Nanobody variants against a bacterial DUF985 protein

The target is a bacterial DUF985 domain-containing protein with the sequence: MGTTAEVFRSAHRVQVLDRNVERAALTAIYFLLTEREFSRWHRVDSDEIWHYHEGDAIELLLFDDQGLRRMSLGPVERATRSTIVVPAGTWQAARSTGAYTLVGCAVGPGFEFADFSLAVDRPDIATRIADAGPDPARFI

The starting binder is a nanobody, numbered sequentially along its chain: EVQLVESGGGLVQPGRSLTLSCAASGFDIRFFVLGWYRQAPGKQRELVAAIYGEEIDYADSVKGRFTISRDNAKNSIYLQMNSLRPEDTALYYCAALDVGGANPYWGQGTQVTVSS

Predicted structure:
Amino acid sequence: MGTTAEVFRSAHRVQVLDRNVERAALTAIYFLLTEREFSRWHRVDSDEIWHYHEGDAIELLLFDDQGLRRMSLGPVERATRSTIVVPAGTWQAARSTGAYTLVGCAVGPGFEFADFSLAVDRPDIATRIADAGPDPARFI
Amino acid sequence: EVQLVESGGGLVQPGRSLTLSCAASGFDIRFFVLGWYRQAPGKQRELVAAIYGEEIDYADSVKGRFTISRDNAKNSIYLQMNSLRPEDTALYYCAALDVGGANPYWGQGTQVTVSS
Repeated sequence: MGTTAEVFRSAHRVQVLDRNVERAALTAIYFLLTEREFSRWHRVDSDEIWHYHEGDAIELLLFDDQGLRRMSLGPVERATRSTIVVPAGTWQAARSTGAYTLVGCAVGPGFEFADFSLAVDRPDIATRIADAGPDPARFI
Repeated sequence: EVQLVESGGGLVQPGRSLTLSCAASGFDIRFFVLGWYRQAPGKQRELVAAIYGEEIDYADSVKGRFTISRDNAKNSIYLQMNSLRPEDTALYYCAALDVGGANPYWGQGTQVTVSS
């Protein structure tokens, strides 16, 4: 069961020039993923930083015009990073590789629900992800 | 069992009002982004209004006419729709979303039809 908690919402407001909207300068959450669930393919219209805090590594999948990429977020080791940036507009999905993973996710300009999209609601993207293989398709 | 149950839809003449209700069970709505979406035939589902903490967001097309509210004691959200127009005709969904993309919950929807 995925669980989020908002840790911070900046009182500073900024204008996002390319989208002509106003947002908090930065927002941040804790995000807990357990083995029984996964973060489904979604995109956010702002840059997002994942910070590893605790637990097993996360497999983070990214999808854009260059195709599918896989990354590992976890303790600082040769095969894992403890910080990963997902650029604005990039599709992302994730799962814990064990019992649980706790991460921090920060979004700048700050997150609002209007900035969030699910691949299941976008047939064009859902088809492209499914064409990348059965494994990435599981996260739709 | 997690459920979102919408009610209050119907057929209404332009300029009139409706109140939609969404009762949640199986989870505490305080810890989710709650919202109303709508989908007209042949169109993509679009956000109408959302509430998270003290933040409320409205689609430009409904600002000033629609109001979202939350009643934590009843584990429910509402959408007051005033000055209804034919273009508001759609299937209206209640949604509860984890901002990390895990386990979004959707209701079955309630139809709103605005016509003469």

All structures and binding effects described here are computed predictions that only experiments could confirm.

The first round tests G100D in CDR3. Once this mutation is made, the binder is predicted to grip the target more loosely than the starting design does. The backbone of binder G100 hydrogen bonds to target S39, whereas the aspartate variant cannot be placed reliably on the target. Glycine needs little room and adopts backbone angles that other residues resist, and either property may matter here. The starting design remains the current lead.

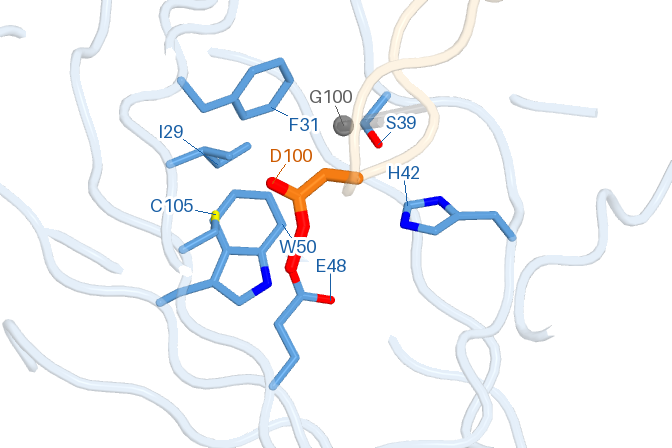
G100D is shown with target I29, F31, S39 and H42, with the old side chain in gray, the new one in orange and target residues in blue. The close-ups each come from a single predicted structure, whose polar contacts are dashed; the text goes by what most predictions agree on, which may be fewer bonds.

The binder is next altered by G100L, and its predicted grip is thereby loosened. Again, no dependable bound structure emerges. Since a charged and a hydrophobic replacement both fall short, the likelier difficulty is bulk or backbone shape near target S39, rather than charge alone. G100 stays.

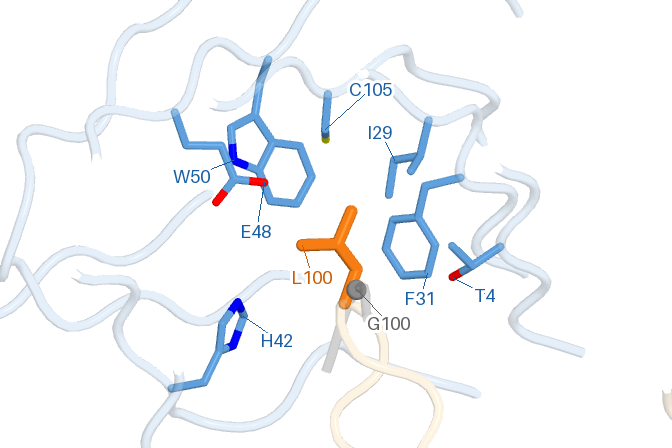
G100L is shown with target T4, I29, F31 and H42.

In the A50V variant, the binder's modelled hold on the target is essentially unchanged. Alanine at this CDR2 position rests against the ring of target F113, and valine does the same. The two extra methyl groups appear to fit without adding anything useful, so the current lead keeps A50.

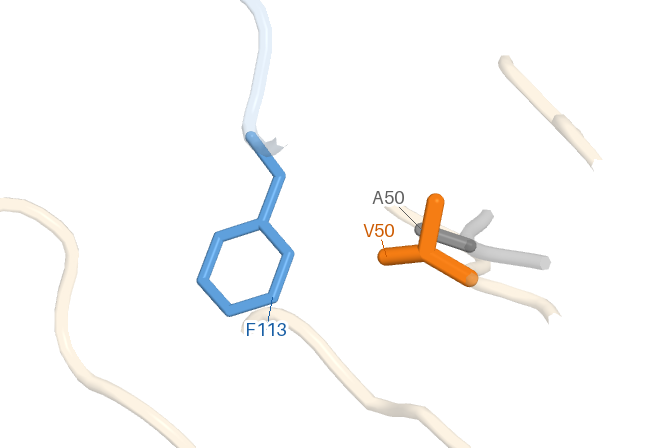
A50V is shown with target F113.

Following G53S in CDR2, the complex shows greatly improved predicted binding. The glycine has no persistent contact with the target, while serine grazes target E6 and R9, and nearby binder E55 gains a salt bridge to target R13. Such light contact seems too little to explain so large a gain. Serine may also steady the loop in a shape that suits these charged strand residues. The variant becomes the current lead.

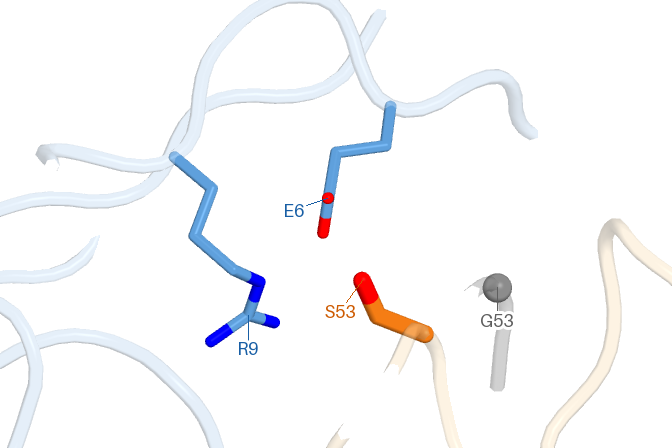
G53S is shown with target E6 and R9.

Once F31T is made in CDR1, the binder is expected to grip about as tightly as the current lead does. Both phenylalanine and threonine only brush target T4, which suggests that the ring contributes little. Binder Y37 loses contact with target F113 and the salt bridge from binder E55 to target R13 disappears, with no evident net cost. The mutation is not kept.

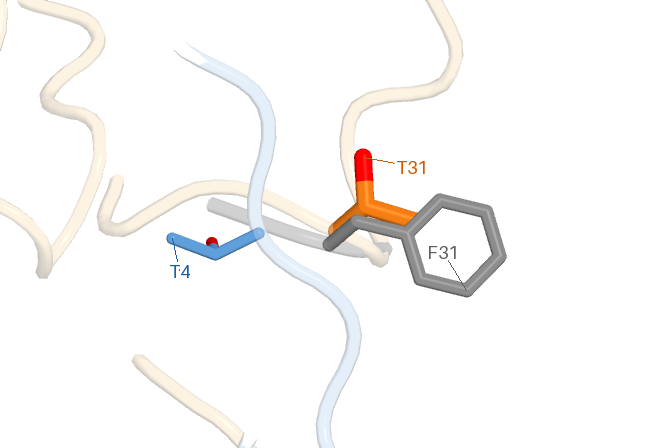
Binder mutation F31T is shown with target T4.

The next round alters CDR3 by D98H, which greatly loosens the predicted grip. Binder D98 lies against target T4 and hydrogen bonds to it, a natural pairing for a short carboxylate and a threonine. The histidine variant has no trustworthy placement, so it is only an inference that the larger ring cannot reproduce this arrangement. D98 is retained.

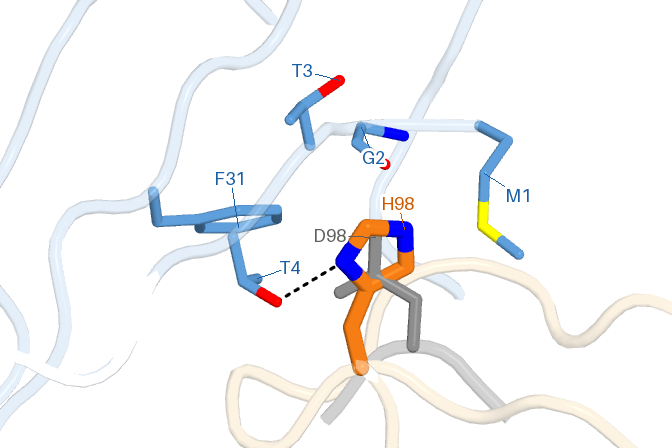
D98H is shown with target M1, G2, T3, T4 and F31.

In the G101L variant, the binder's computed hold is much stronger. This CDR3 position keeps its backbone-to-backbone hydrogen bond with target R40, and the new side chain packs against target T3, F31 and E37. Leucine probably fills space that glycine leaves empty, burying nonpolar surface. Elsewhere, binder F32 meets target M1, while binder S53 hydrogen bonds to target R9 and binder E54 leans on that same arginine. Binder Y37, D57 and D98 lose their packing against target F113, A114 and T4, respectively. G101L joins G53S in the current lead. The same substitution thus fares oppositely at two adjacent glycines, so each glycine must be judged in its own surroundings.

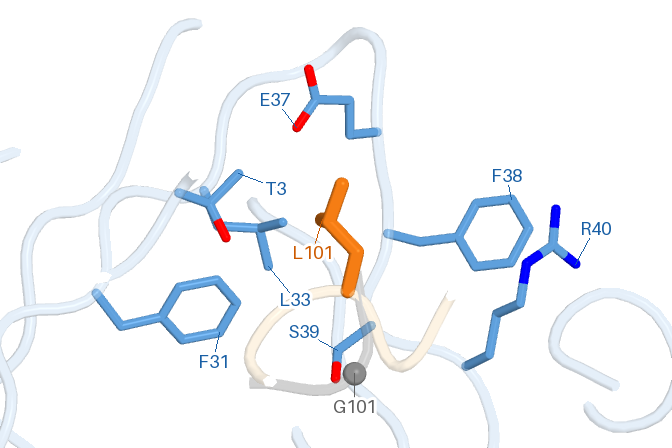
G101L is shown with target T3, F31, E37 and R40.

Following D57N/V99I/N103Q, the complex shows improved binding in the prediction. In CDR2, binder D57 places a negative charge close to target E112. Asparagine is similar in shape but neutral, and can donate hydrogen bonds. It bonds to E112 and to the backbone of target F113 and A114, and also rests against A114. In CDR3, isoleucine at 99 touches target T4 and F111 just as valine does, while the longer glutamine at 103 keeps a hydrogen bond to target R40 and adds packing against it. Relief of charge repulsion is a plausible contributor, but this round cannot apportion the gain. All three mutations pass into the current lead.

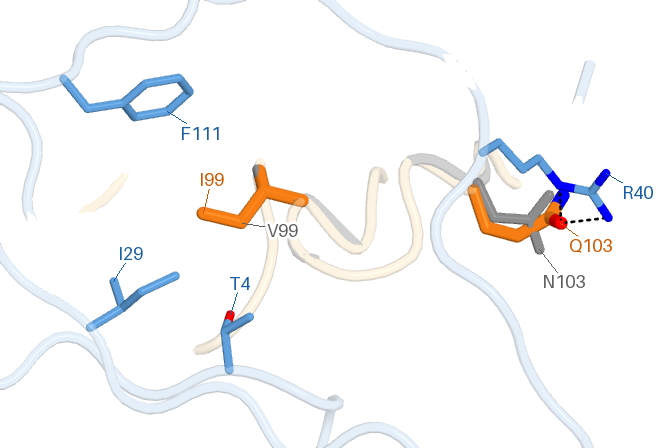
V99I/N103Q is shown with target T4, I29, R40 and F111.

Once F31W is made, the binder is predicted to grip about as tightly as the current lead. Binder F31 now lies against target M1 and A5, whereas tryptophan covers target T4, A5 and E6. Binder Y52 gains a hydrogen bond to target E6, but binder N57 loses its bonds to target E112, F113 and A114. The gains and losses may cancel, and phenylalanine stays.

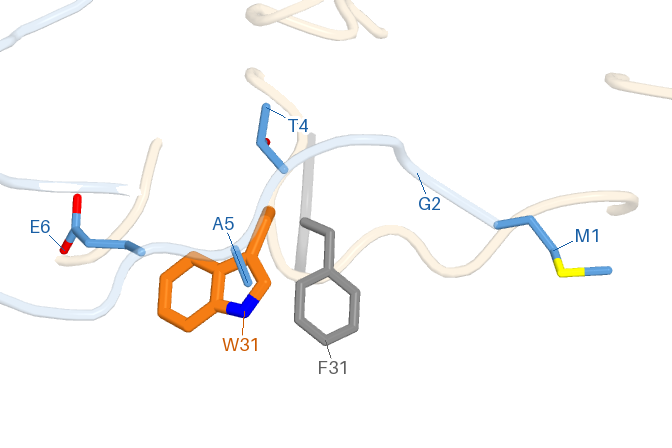
Binder mutation F31W is shown with target M1, T4, A5 and E6.

The binder is then altered by F31L, and its modelled grip stays much as it was. Packing against target M1 and A5 gives way to glancing contact with target G2 and T4. Taken with threonine and tryptophan, leucine suggests that side-chain size matters little at this position. The current lead is unchanged.

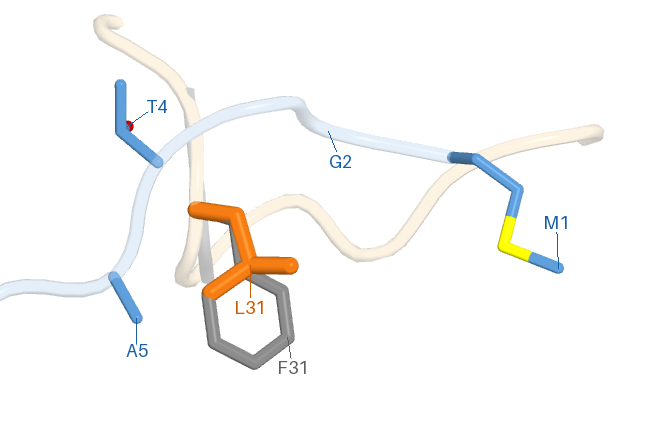
Binder mutation F31L is shown with target M1, G2, T4 and A5.

In the D98K variant, the predicted hold is far weaker. In the current lead, binder D98 nestles against target T3 and hydrogen bonds to both its side chain and its backbone. With lysine, no credible binding arrangement is found. Lysine is longer, oppositely charged and unable to accept hydrogen bonds through its charged amine. Together with D98H, this points to a need for a compact acceptor beside the target's N-terminus, and D98 is kept.

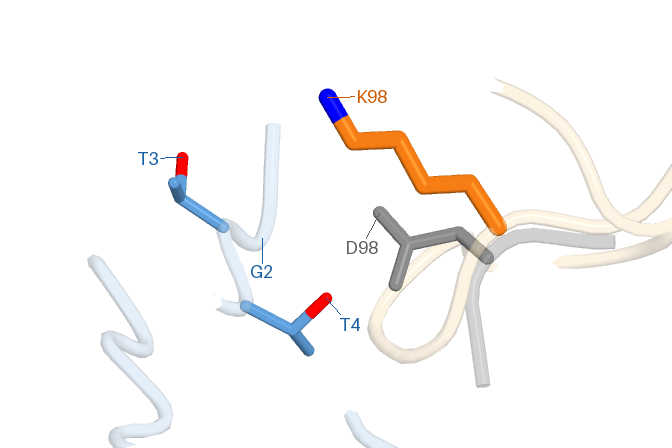
D98K is shown with target G2, T3 and T4.

Following V33I/S53F/G100A, the complex shows severely impaired computed binding. In CDR1, isoleucine at 33 keeps contact with target F113 and also reaches target F111. Alanine at 100 preserves the backbone bond to target S39 and adds contact with target F31. Phenylalanine at 53 lies against target E6 but cannot make the hydrogen bonds that serine now forms with target E6 and R9. Binder N57 also loses its bonds to target E112 and F113, and binder F32 leaves target G2. The added packing apparently fails to repay the lost polar contacts, although no single mutation can be blamed. None is carried forward.

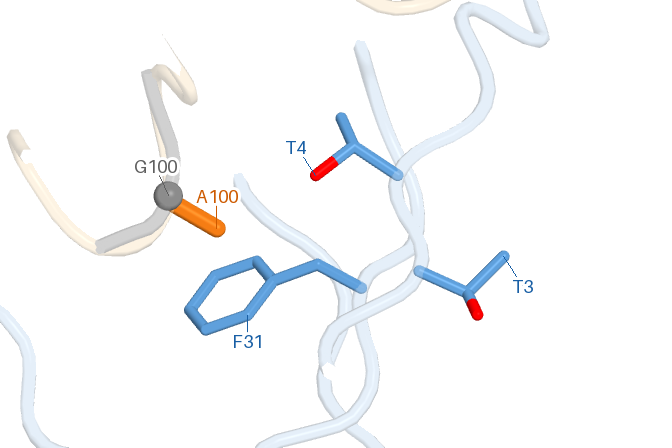
G100A is shown with target T3, T4 and F31.

Once N57R is made, the binder is expected to grip more loosely than the current lead does. A positive charge near target E112 might seem attractive, yet no salt bridge appears. Arginine keeps the contact with target A114 and gives up the hydrogen bonds to E112 and the backbone of F113 and A114. Elsewhere, binder Y52 bonds to target E6, and binder D98 trades its packing and backbone bond with target T3 for a bond to target T4. The reach and geometry of the short amide seem to count for more than opposite charge, and N57 stays.

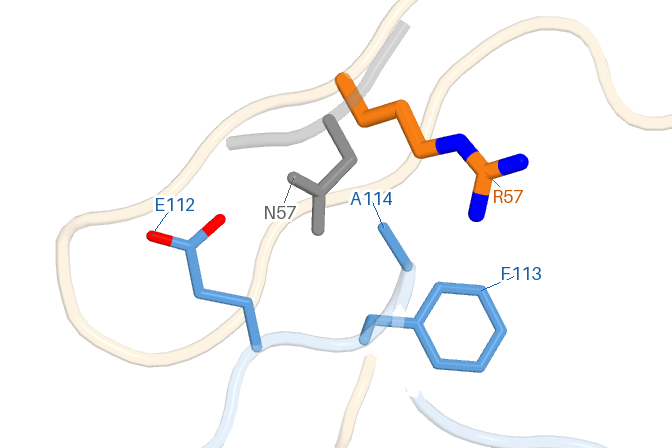
N57R is shown with target E112, F113 and A114.

The binder is altered by V33R, and its predicted grip is thereby loosened sharply. Arginine still touches target F113, as valine does, but binder L47 and A50 both lose contact with that residue. Binder S53 also loses its bond to target R9, while binder E55 gains one to the F113 backbone. A long, charged side chain probably disrupts the hydrophobic cluster around the ring. V33 is retained.

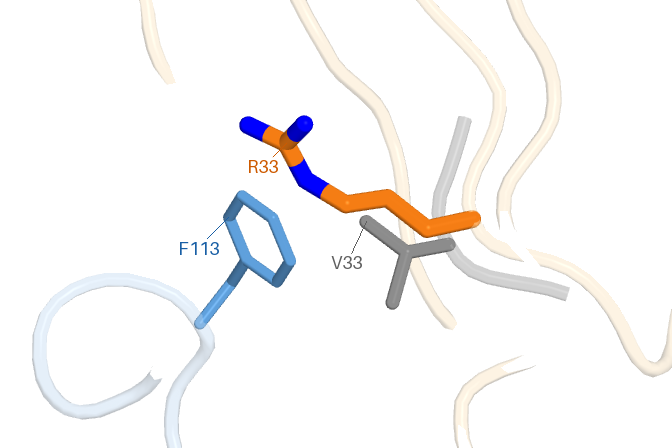
V33R is shown with target F113.

In the F32L/L101P/Q103Y variant, the modelled hold is weaker. Leucine at CDR1 position 32 loses the contact with target G2. Proline at 101 keeps the backbone bond to target R40 and the packing against target T3 and F31, but no longer reaches target E37. Tyrosine at 103 lies against R40 without glutamine's hydrogen bond. Nearby contacts shift too: binder F31 meets target E6, binder I99 moves from target T4 to I29, and binder D98 exchanges packing against target T3 for a bond to T4. Each mutation removes an interaction, so any or all could contribute, and the set is discarded.

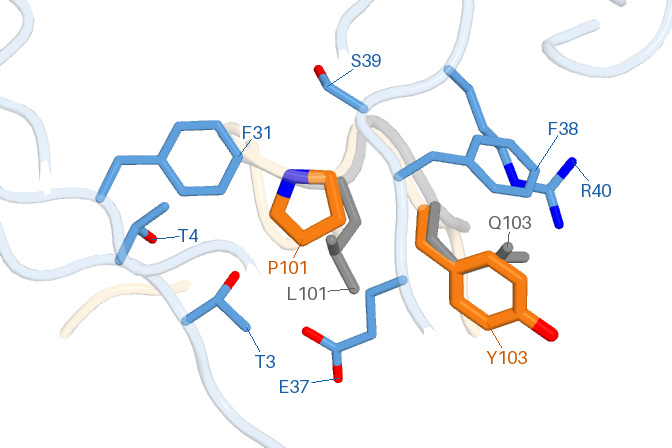
L101P/Q103Y is shown with target T3, F31, E37 and R40.

Following F31M/E54Y/A102D, the complex shows greatly impaired predicted binding. In the current lead, binder F31 touches target M1 and A5, E54 in CDR2 touches target R9, and A102 in CDR3 sits against target R40 and H42. The variant cannot be positioned with confidence, so its contacts offer no explanation. The tolerance of position 31 casts suspicion on removing an acid beside R9 or introducing one at 102, but neither is tested alone. The mutations are dropped.

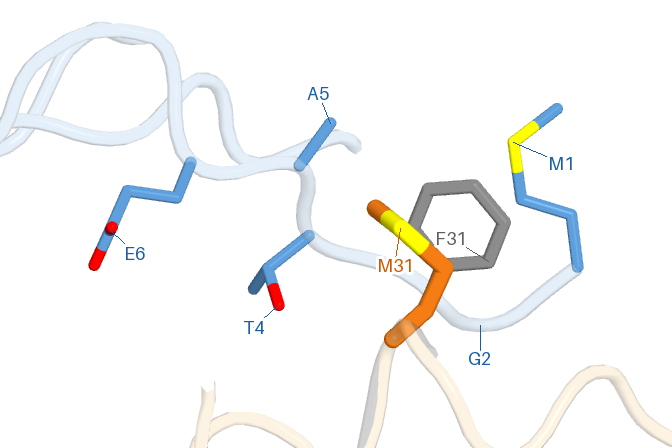
Binder mutation F31M is shown with target M1, G2, T4, A5 and E6, with the variant overlaid on the current lead's pose.

The best design of the series carries G53S/D57N/V99I/G101L/N103Q and is predicted, with a confidently modelled interface, to bind far better than the starting design. Its sequence is: EVQLVESGGGLVQPGRSLTLSCAASGFDIRFFVLGWYRQAPGKQRELVAAIYSEEINYADSVKGRFTISRDNAKNSIYLQMNSLRPEDTALYYCAALDIGLAQPYWGQGTQVTVSS

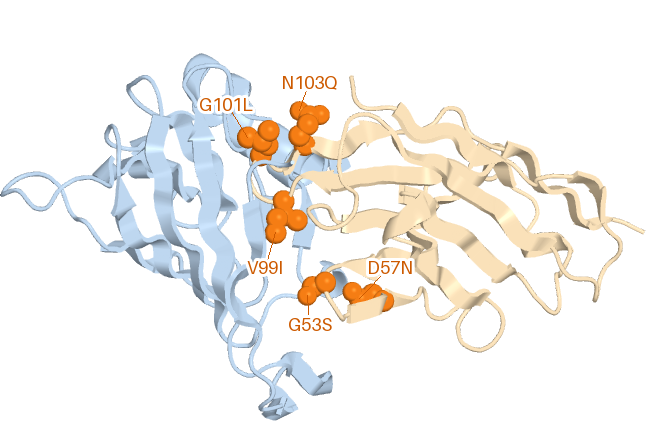
The whole final complex is shown with the target in pale blue, the binder in pale orange and the side chains that differ from the start as orange spheres.

Against this target, the predictions favor a CDR3 with aspartate at 98 to bond with target T3 or T4, glycine at 100 beside target S39, and a hydrophobic leucine at 101 against target T3, F31 and E37. Binder I99 packs against target T4 and F111, and A102 and Q103 against target R40, although their individual worth is untested. Around target F113, the predictions favor nonpolar side chains, supplied by binder V33, L47, A50 and L97. Toward the target's charged residues, they favor small hydrogen-bonding groups in CDR2: serine at 53 for target E6 and R9, and asparagine at 57 for target E112 and the adjoining backbone. Binder E55 adds salt bridges to target R9 and R13.

Binder position 31 accepts varied side chains and position 50 accepts valine, without predicted benefit. The predictions argue against aspartate or leucine at 100, histidine or lysine at 98, and arginine at either 33 or 57.